The surface this nanobody covers, on an HNH domain-containing protein from Blautia, is a patch of helices with exposed hydrophobic side chains, bordered by charged residues and loops. All structures and binding effects described here are computed rather than measured, and they may be mistaken.

The target sequence is: MKKRVKKQKSILQDQSCKQCYLCMLMEGDYREKLVEDHHIYFGKPNRQKSEINGFKVNLCPRHHRDGKEAVHNNRENDLILKKLCQQEYEKTHTREDFVRIIGKSYIGGGFKKP

The starting nanobody is: EVQLLESGGGEVQPGGSLRLSCAASGFTDSDDIMSWYRQAPGKQREWVSIIINDDFTAYAESVKGRFTISRDNAKNTLYLQMSSLRAEDTAVYYCARIELRKNGTTAFYFKDYWGQGTLVTVKP

This is the structural model for those sequences.
């Protein structure tokens, strides 16, 4: 019998609004559309850690899996989400806390304007 | 009062270069996402480039390798260096600042600030 993890709320998005996070961010497209749940730090064990900590967003298939702009096929789009998510988490937690959870930092040299 | 003011647009021949500037003022937030968009006559506005902090840049496929986004934090100024310009790059270019906001604990939205635009014309 498969164990289900209780869903946590995203720290980046109200996912009950069916908007694609990257469509909003990159294209200014706020229209509701078919979206899929994307765990920002994916793979073992980070997919489950992403769920537990709310490191997830809605993405349309074009930005999730299908084609050149999908986070699974586009390192730049993948890194945008990882950096934004870490930045949000670190507003209330330390860099060390983040690294303990995910195993690395996606932000180099700190996150501050001079 | 939050303001974004673009400059540096003009006419160029194909293959030419321009540098666009966007002076930003009135921002106090540490969130640091700036972007360029463009809108050609009769077309929808499209994303061109994004910079997150000083660490990360990304580009629309149509401009990759030809355009470079950068910023000067001491001057609060965003730049777009455009080279190898083509007729299809003709558009009004907009600077934008994008802030992810929460309303309460769970209601998120993007707050967008836009400049007035600067026209780039690449002759046929």
């Amino acid at each position: 019998m498969k164990k289900r993890v209780k869903k946590q709320k995203s720290i980046l998005q109200d996912q009950s609004c069916k908007q694609c996070y990257l469509c909003m961010l990159m294209e200014g497209d706020y229209r509701e559309k078919l979206v899929e749940d994307h765990h920002i730090y994916f793979g073992k064990p980070n997919r489950q850690k992403s769920e537990i900590n709310g490191f997830k967003v809605n993405l349309c298939p074009r930005h999730h899996r299908d084609g050149k702009e999908a986070v699974h096929n586009n390192r730049e789009n993948d890194l945008i989400l990882k950096k934004l998510c870490q930045q949000e988490y670190e507003k209330t937690h330390t860099r060390e806390d983040f690294v303990r959870i995910i195993g690395k930092s996606y932000i180099g040299g700190g996150f501050k304007k001079p | 009062e939050v303001q974004l003011l673009e400059s540096g647009g003009g006419e160029v021949q194909p293959g030419g270069s321009l540098r666009l500037s966007c002076a930003a003022s009135g921002f106090t937030d540490s969130d640091d996402i700036m972007s360029w968009y463009r809108q050609a006559p009769g077309k929808q506005r499209e994303w061109v480039s994004i910079i997150i902090n000083d660490d990360f840049t990304a580009y629309a496929e149509s401009v990759k390798g030809r355009f470079t986004i950068s910023r000067d934090n001491a001057k609060n100024t965003l730049y777009l260096q455009m080279s190898s310009l083509r007729a299809e790059d003709t558009a009004v270019y907009y600077c934008a600042r994008i802030e992810l906001r929460k309303n309460g604990t769970t209601a998120f939205y993007f707050k967008d600030y836009w400049g007035q635009g600067t026209l780039v014309t690449v002759k046929p």

In the binder's CDR3, Phe110 rests against the target's Tyr21, Met24, Leu25 and Tyr30. True or false: changing phenylalanine 110 to isoleucine weakens predicted binding.

False; predicted binding barely shifts, and the starting design remains the running best. Ile110 reaches only Met24 and Tyr30, which suggests that a smaller hydrophobic group can cover enough of this patch.

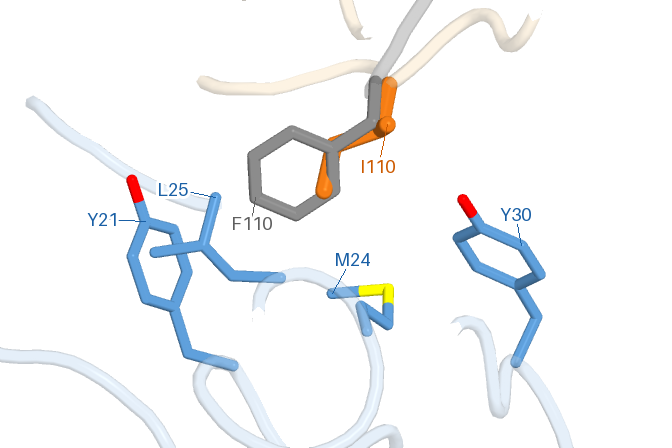
Phenylalanine 110 (gray) to isoleucine (orange) is shown with the target's Tyr21, Met24, Leu25 and Tyr30 (blue). Only one of the repeated predictions is pictured each time, with dashes for its possible hydrogen bonds; the discussion ignores those that don't recur across predictions.

Asp31, in the binder's CDR1, forms a salt bridge with target Lys91. Will aspartate 31 to glutamate let the modelled binder engage the target more strongly?

No, it is predicted to engage about as strongly, so Asp31 stays. Glu31 gives up the bridge and just brushes target Gln87, while binder Phe108 loses contact with target Ile11. The bridge probably contributes little.

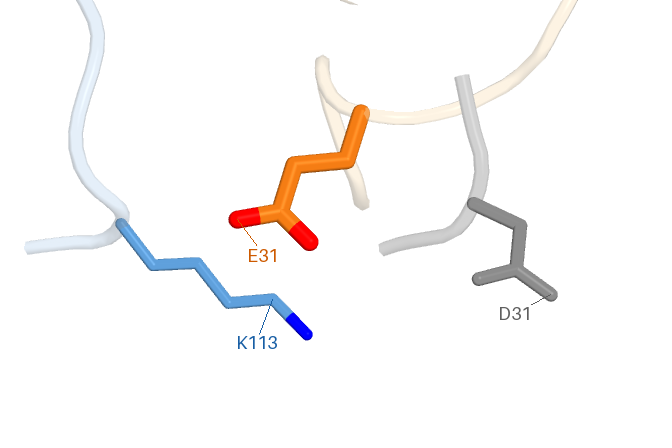
Aspartate 31 to glutamate is shown with target Lys113, the old binder overlaid on the new pose.

Another candidate replaces the binder ring that lies against target Tyr21, Met24, Leu25 and Tyr30. Does phenylalanine 110 to leucine do anything to predicted binding at all?

Not really; it is computed to be neutral and is not kept. Leu110 holds on to Tyr21, Met24 and Leu25 but misses Tyr30, and binder Phe108 slips off target Ile11. An aromatic ring seems dispensable when a sizeable hydrophobic side chain takes its place.

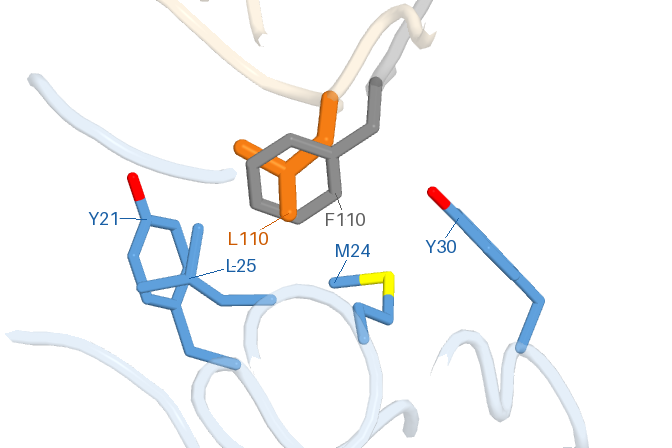
Phenylalanine 110 to leucine appears beside the target's Tyr21, Met24, Leu25 and Tyr30.

The binder's Asp55, in CDR2, only grazes target Ile107 and Gly108. Is the aspartate 55 to glutamine variant predicted to bind worse than the running best?

No, it comes out equivalent, and Asp55 is retained. Gln55 makes a hydrogen bond to the backbone of target Gly108, which may merely replace a bond to water.

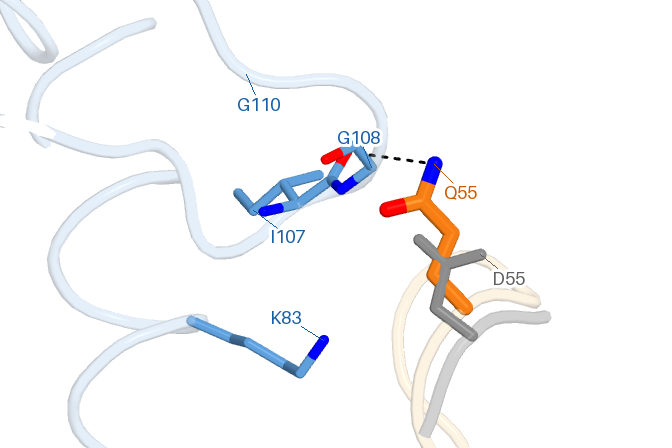
Aspartate 55 to glutamine is drawn with target Lys83, Ile107, Gly108 and Gly110.

Ile50, also in the binder's CDR2, leans on Leu25 in a target helix. True or false: isoleucine 50 to glycine makes the nanobody a weaker predicted binder.

True, predicted binding weakens, and the mutation is dropped. The variant cannot be placed reliably on the target, so its contacts are unknown. Glycine removes the side chain and frees the backbone, which could both leave a gap at Leu25 and loosen the nanobody's own structure.

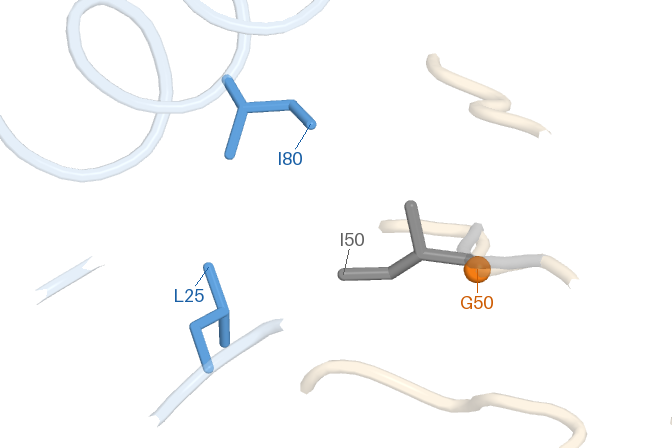
Isoleucine 50 to glycine is shown with target Leu25 and Ile80, the variant overlaid on the earlier design's pose.

The binder's Phe108, in CDR3, lies against Ile11 and Leu12 in a target loop. Will phenylalanine 108 to proline let the modelled binder engage the target more strongly?

Yes, it is predicted to bind more strongly, and this candidate becomes the running best. Pro108 contacts target Ile11, Leu12 and Gln13, and its backbone hydrogen-bonds with that of target Asp14. Elsewhere, binder Phe56, Leu100 and Asp112 gain packing against target Phe111, Glu88 and Tyr30, respectively. Proline restricts the backbone and may hold CDR3 in a shape that suits the target loop.

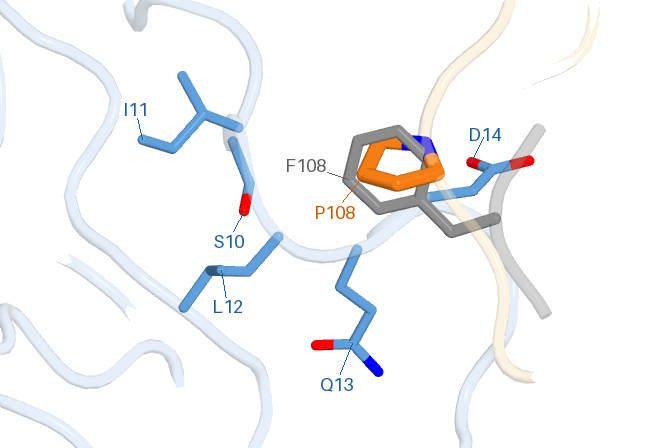
Phenylalanine 108 to proline appears alongside target Ser10, Ile11, Leu12, Gln13 and Asp14.

With Pro108 in place, Phe56 in the binder's CDR2 touches target Leu79, Ile80, Lys83 and Phe111. Does phenylalanine 56 to leucine affect predicted binding at all?

Not really; the prediction is neutral, and Phe56 stays. Leu56 keeps only Ile80 and Lys83, so covering that part of the helix may be all this position needs to do.

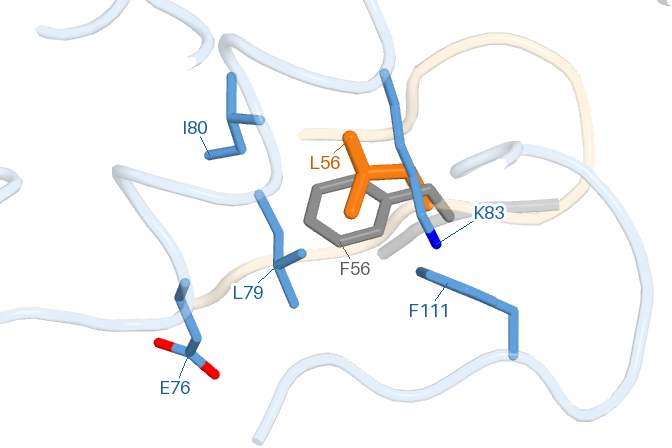
Phenylalanine 56 to leucine is shown with target Glu76, Leu79, Ile80, Lys83 and Phe111.

Ile33, in the binder's CDR1, meets target Leu25 and Leu84. Is the isoleucine 33 to valine variant expected to bind worse than the running best?

No, the two are predicted to be equivalent, and Ile33 is retained. Val33, shorter by a carbon, only skims target Leu84 and Gln87. The lost packing appears minor, perhaps because other binder residues also cover these leucines.

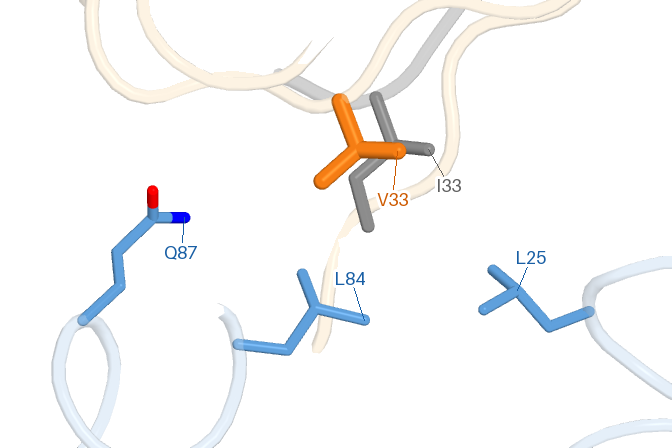
Isoleucine 33 to valine is drawn with target Leu25, Leu84 and Gln87.

The binder's Ile52, in CDR2, sits against target Leu84. True or false: isoleucine 52 to tryptophan weakens predicted binding.

True, the computed binding is weaker, so Ile52 stays. Trp52 touches target Ile80, Lys83 and Leu84, but the binder shifts. Its Trp47 and Leu100 gain backbone hydrogen bonds to target Met26 and Lys91, and its Asp54 gains a salt bridge with target Lys83. Meanwhile binder Ile33, Asn53 and Phe56 lose their respective contacts with target Leu84, Gln87 and Phe111. The large ring probably does not fit the original arrangement, and the new contacts do not seem to repay the disturbance.

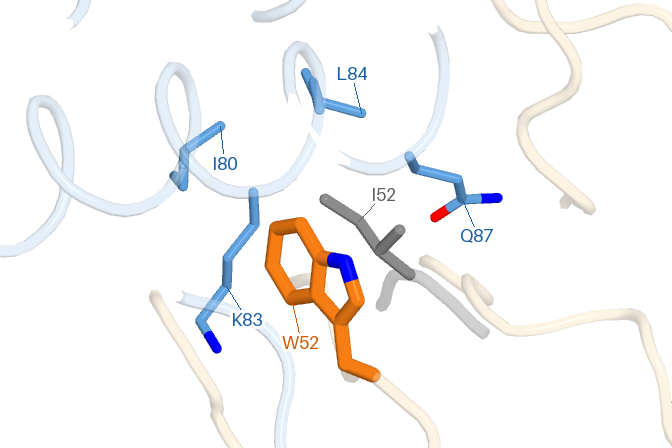
Isoleucine 52 to tryptophan appears with target Ile80, Lys83, Leu84 and Gln87.

Binder Phe110 still spans target Tyr21, Met24, Leu25 and Tyr30. Will phenylalanine 110 to asparagine let the modelled binder engage the target more strongly?

No, it is predicted to engage less strongly, and the mutation is set aside. Asn110 retains only Tyr30, and the binder moves. Its Leu100 trades target Glu88 for Tyr21, while its Tyr37 and Phe56 lose packing against target Met26 and Phe111. Unlike isoleucine or leucine, a small polar amide is likely a poor cover for this hydrophobic patch.

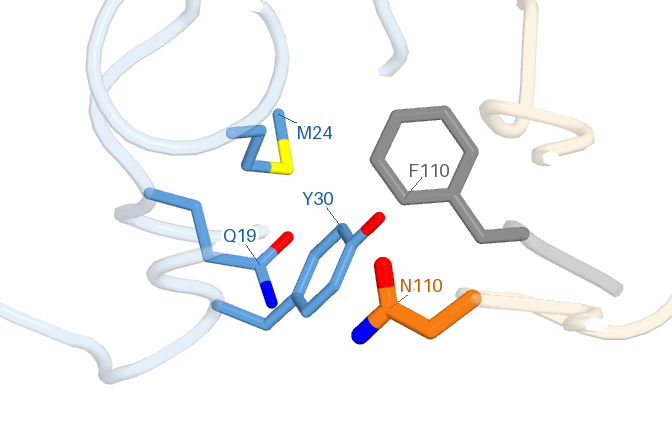
Phenylalanine 110 to asparagine is shown with target Gln19, Met24 and Tyr30, the old binder overlaid on the new pose.

Asn53, in the binder's CDR2, hydrogen-bonds to target Gln87. Does asparagine 53 to isoleucine do anything to predicted binding?

Yes, it strengthens predicted binding greatly, and Ile53 joins Pro108 in the running best. Ile53 nestles against target Lys83, Gln87 and Ile107. Next door, binder Ile52 gains target Ile80, and binder Asp54 gains a salt bridge with target Lys83 and contact with Ile107, though binder Phe56 loses target Phe111. Burying Ile107 and the carbon stems of Lys83 and Gln87, together with the closer fit of the neighbors, plausibly outweighs the lost hydrogen bond.

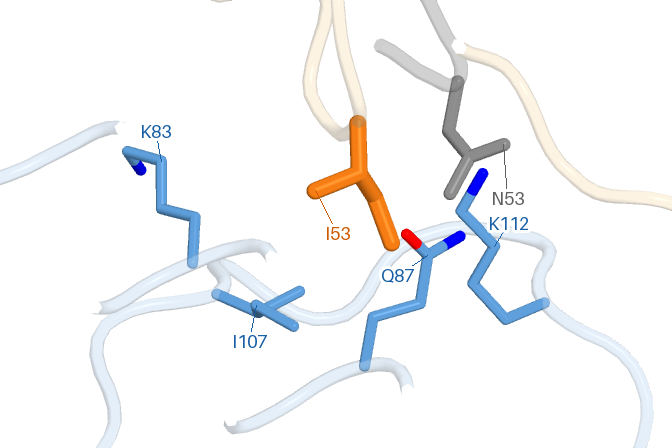
Asparagine 53 to isoleucine is drawn with target Lys83, Gln87, Ile107 and Lys112.

In this running best, binder Phe110 keeps its contacts with target Tyr21, Met24, Leu25 and Tyr30. Is the phenylalanine 110 to proline variant predicted to be worse at binding?

Yes, it is predicted to be worse, and Phe110 stays. Pro110 touches only Tyr30, and the binder settles differently. Its Pro108 and Tyr109 pick up target Met24 and Tyr30, but its Ile53 loses target Lys83 and its Leu100 loses target Leu12 and Glu88. Like asparagine, proline probably leaves too much of the patch uncovered, and it may also bend CDR3 unfavorably.

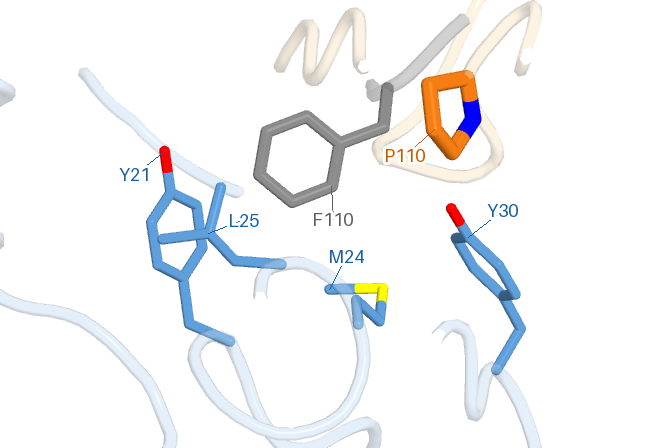
Phenylalanine 110 to proline appears beside target Tyr21, Met24, Leu25 and Tyr30.

Ala58, in the binder's CDR2, makes only glancing contact with target Met26, Glu76 and Ile80. True or false: alanine 58 to arginine makes the nanobody a weaker predicted binder.

False; computed binding hardly moves, and Ala58 is retained. Arg58 lies along target Glu76 and Ile80, forming a salt bridge with Glu76 and a hydrogen bond to target Asn77. Binder Asp31 also gains a backbone hydrogen bond to target Gln87. The cost of stripping water from a long, charged side chain and fixing it in place may cancel these gains.

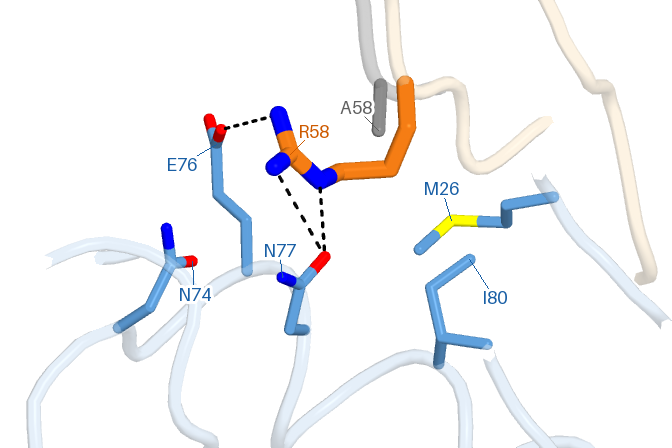
Alanine 58 to arginine is shown with target Met26, Asn74, Glu76, Asn77 and Ile80.

In the running best, binder Asp31 only brushes target Gln87. Will aspartate 31 to asparagine let the modelled binder engage the target more strongly?

No, it is expected to engage about as strongly, so Asp31 stays. Asn31 makes a backbone hydrogen bond to Gln87. Taken with the glutamate result, this suggests that little depends on the charge or exact length of this side chain.

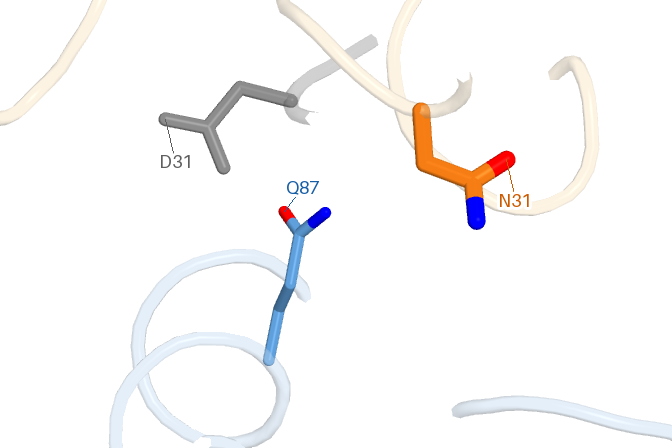
Aspartate 31 to asparagine is drawn with target Gln87, the old binder overlaid on the new pose.

Ile98, in the binder's CDR3, rests on target Leu25. Does isoleucine 98 to valine change predicted binding at all?

Not really; it is modelled as neutral and is not adopted. Val98 has no consistent contact with the target. Leu25 has other partners on the binder, which may make this one expendable.

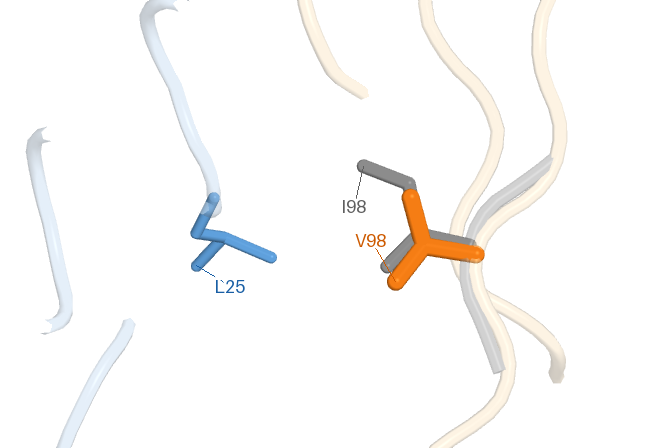
Isoleucine 98 to valine appears with target Leu25.

The binder's Ala107, in CDR3, touches target Asp14. Is the alanine 107 to arginine variant predicted to bind worse than the running best?

No, the prediction is equivalent, and Ala107 stays. Arg107 forms a salt bridge with Asp14, and binder Asp31 gains a backbone hydrogen bond to target Gln87. Water probably competes well with a charge pair on this loop, leaving little net benefit.

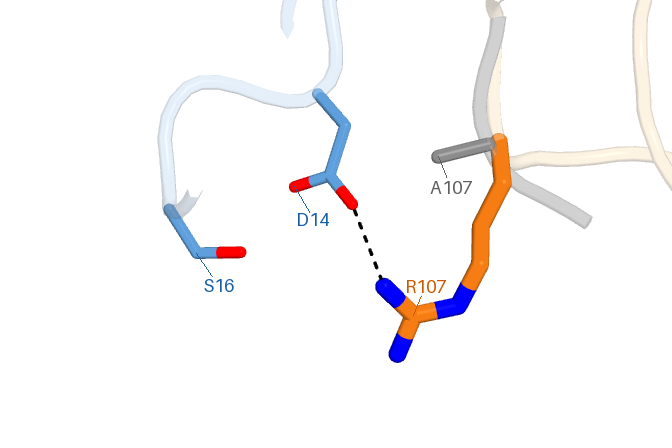
Alanine 107 to arginine is shown with target Asp14 and Ser16.

The best design overall carries phenylalanine 108 to proline and asparagine 53 to isoleucine. It is predicted to bind far better than the starting nanobody, and its interface is modelled with confidence.

Its sequence is: EVQLLESGGGEVQPGGSLRLSCAASGFTDSDDIMSWYRQAPGKQREWVSIIIIDDFTAYAESVKGRFTISRDNAKNTLYLQMSSLRAEDTAVYYCARIELRKNGTTAPYFKDYWGQGTLVTVKP

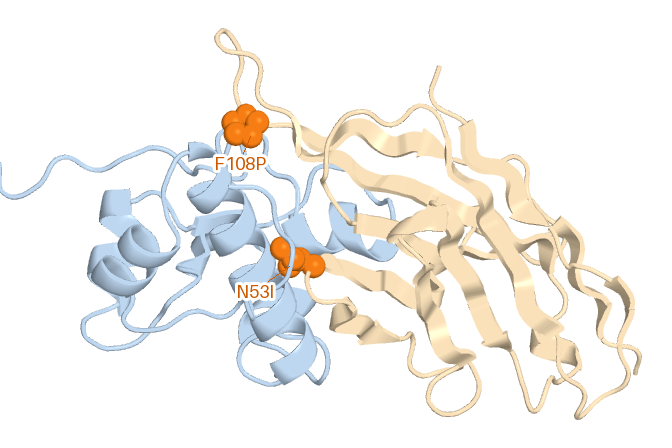
The whole final complex shows the target in pale blue and the binder in pale orange, with the mutated side chains, Ile53 and Pro108, as orange spheres.

Against this target, the predictions favor well-fitted hydrophobic side chains. In the binder's CDR2, they favor isoleucine at 53 against target Lys83, Gln87 and Ile107, at 52 against target Ile80, Lys83 and Leu84, and at 50 against target Leu25 and Met26. In CDR3, they favor proline at 108 beside target Leu12 and Gln13, and a sizeable hydrophobic residue at 110 over the patch around target Met24, where phenylalanine, leucine and isoleucine fare alike. Either phenylalanine or leucine serves at binder position 56. The framework's Tyr37, Trp47 and Lys64 also contact the target, but no candidate tests them.

The predictions argue against glycine at binder position 50, tryptophan at 52, and asparagine or proline at 110. They tolerate valine at 33 or 98, and they give no clear reward for new hydrogen bonds or salt bridges at 31, 55, 58 or 107.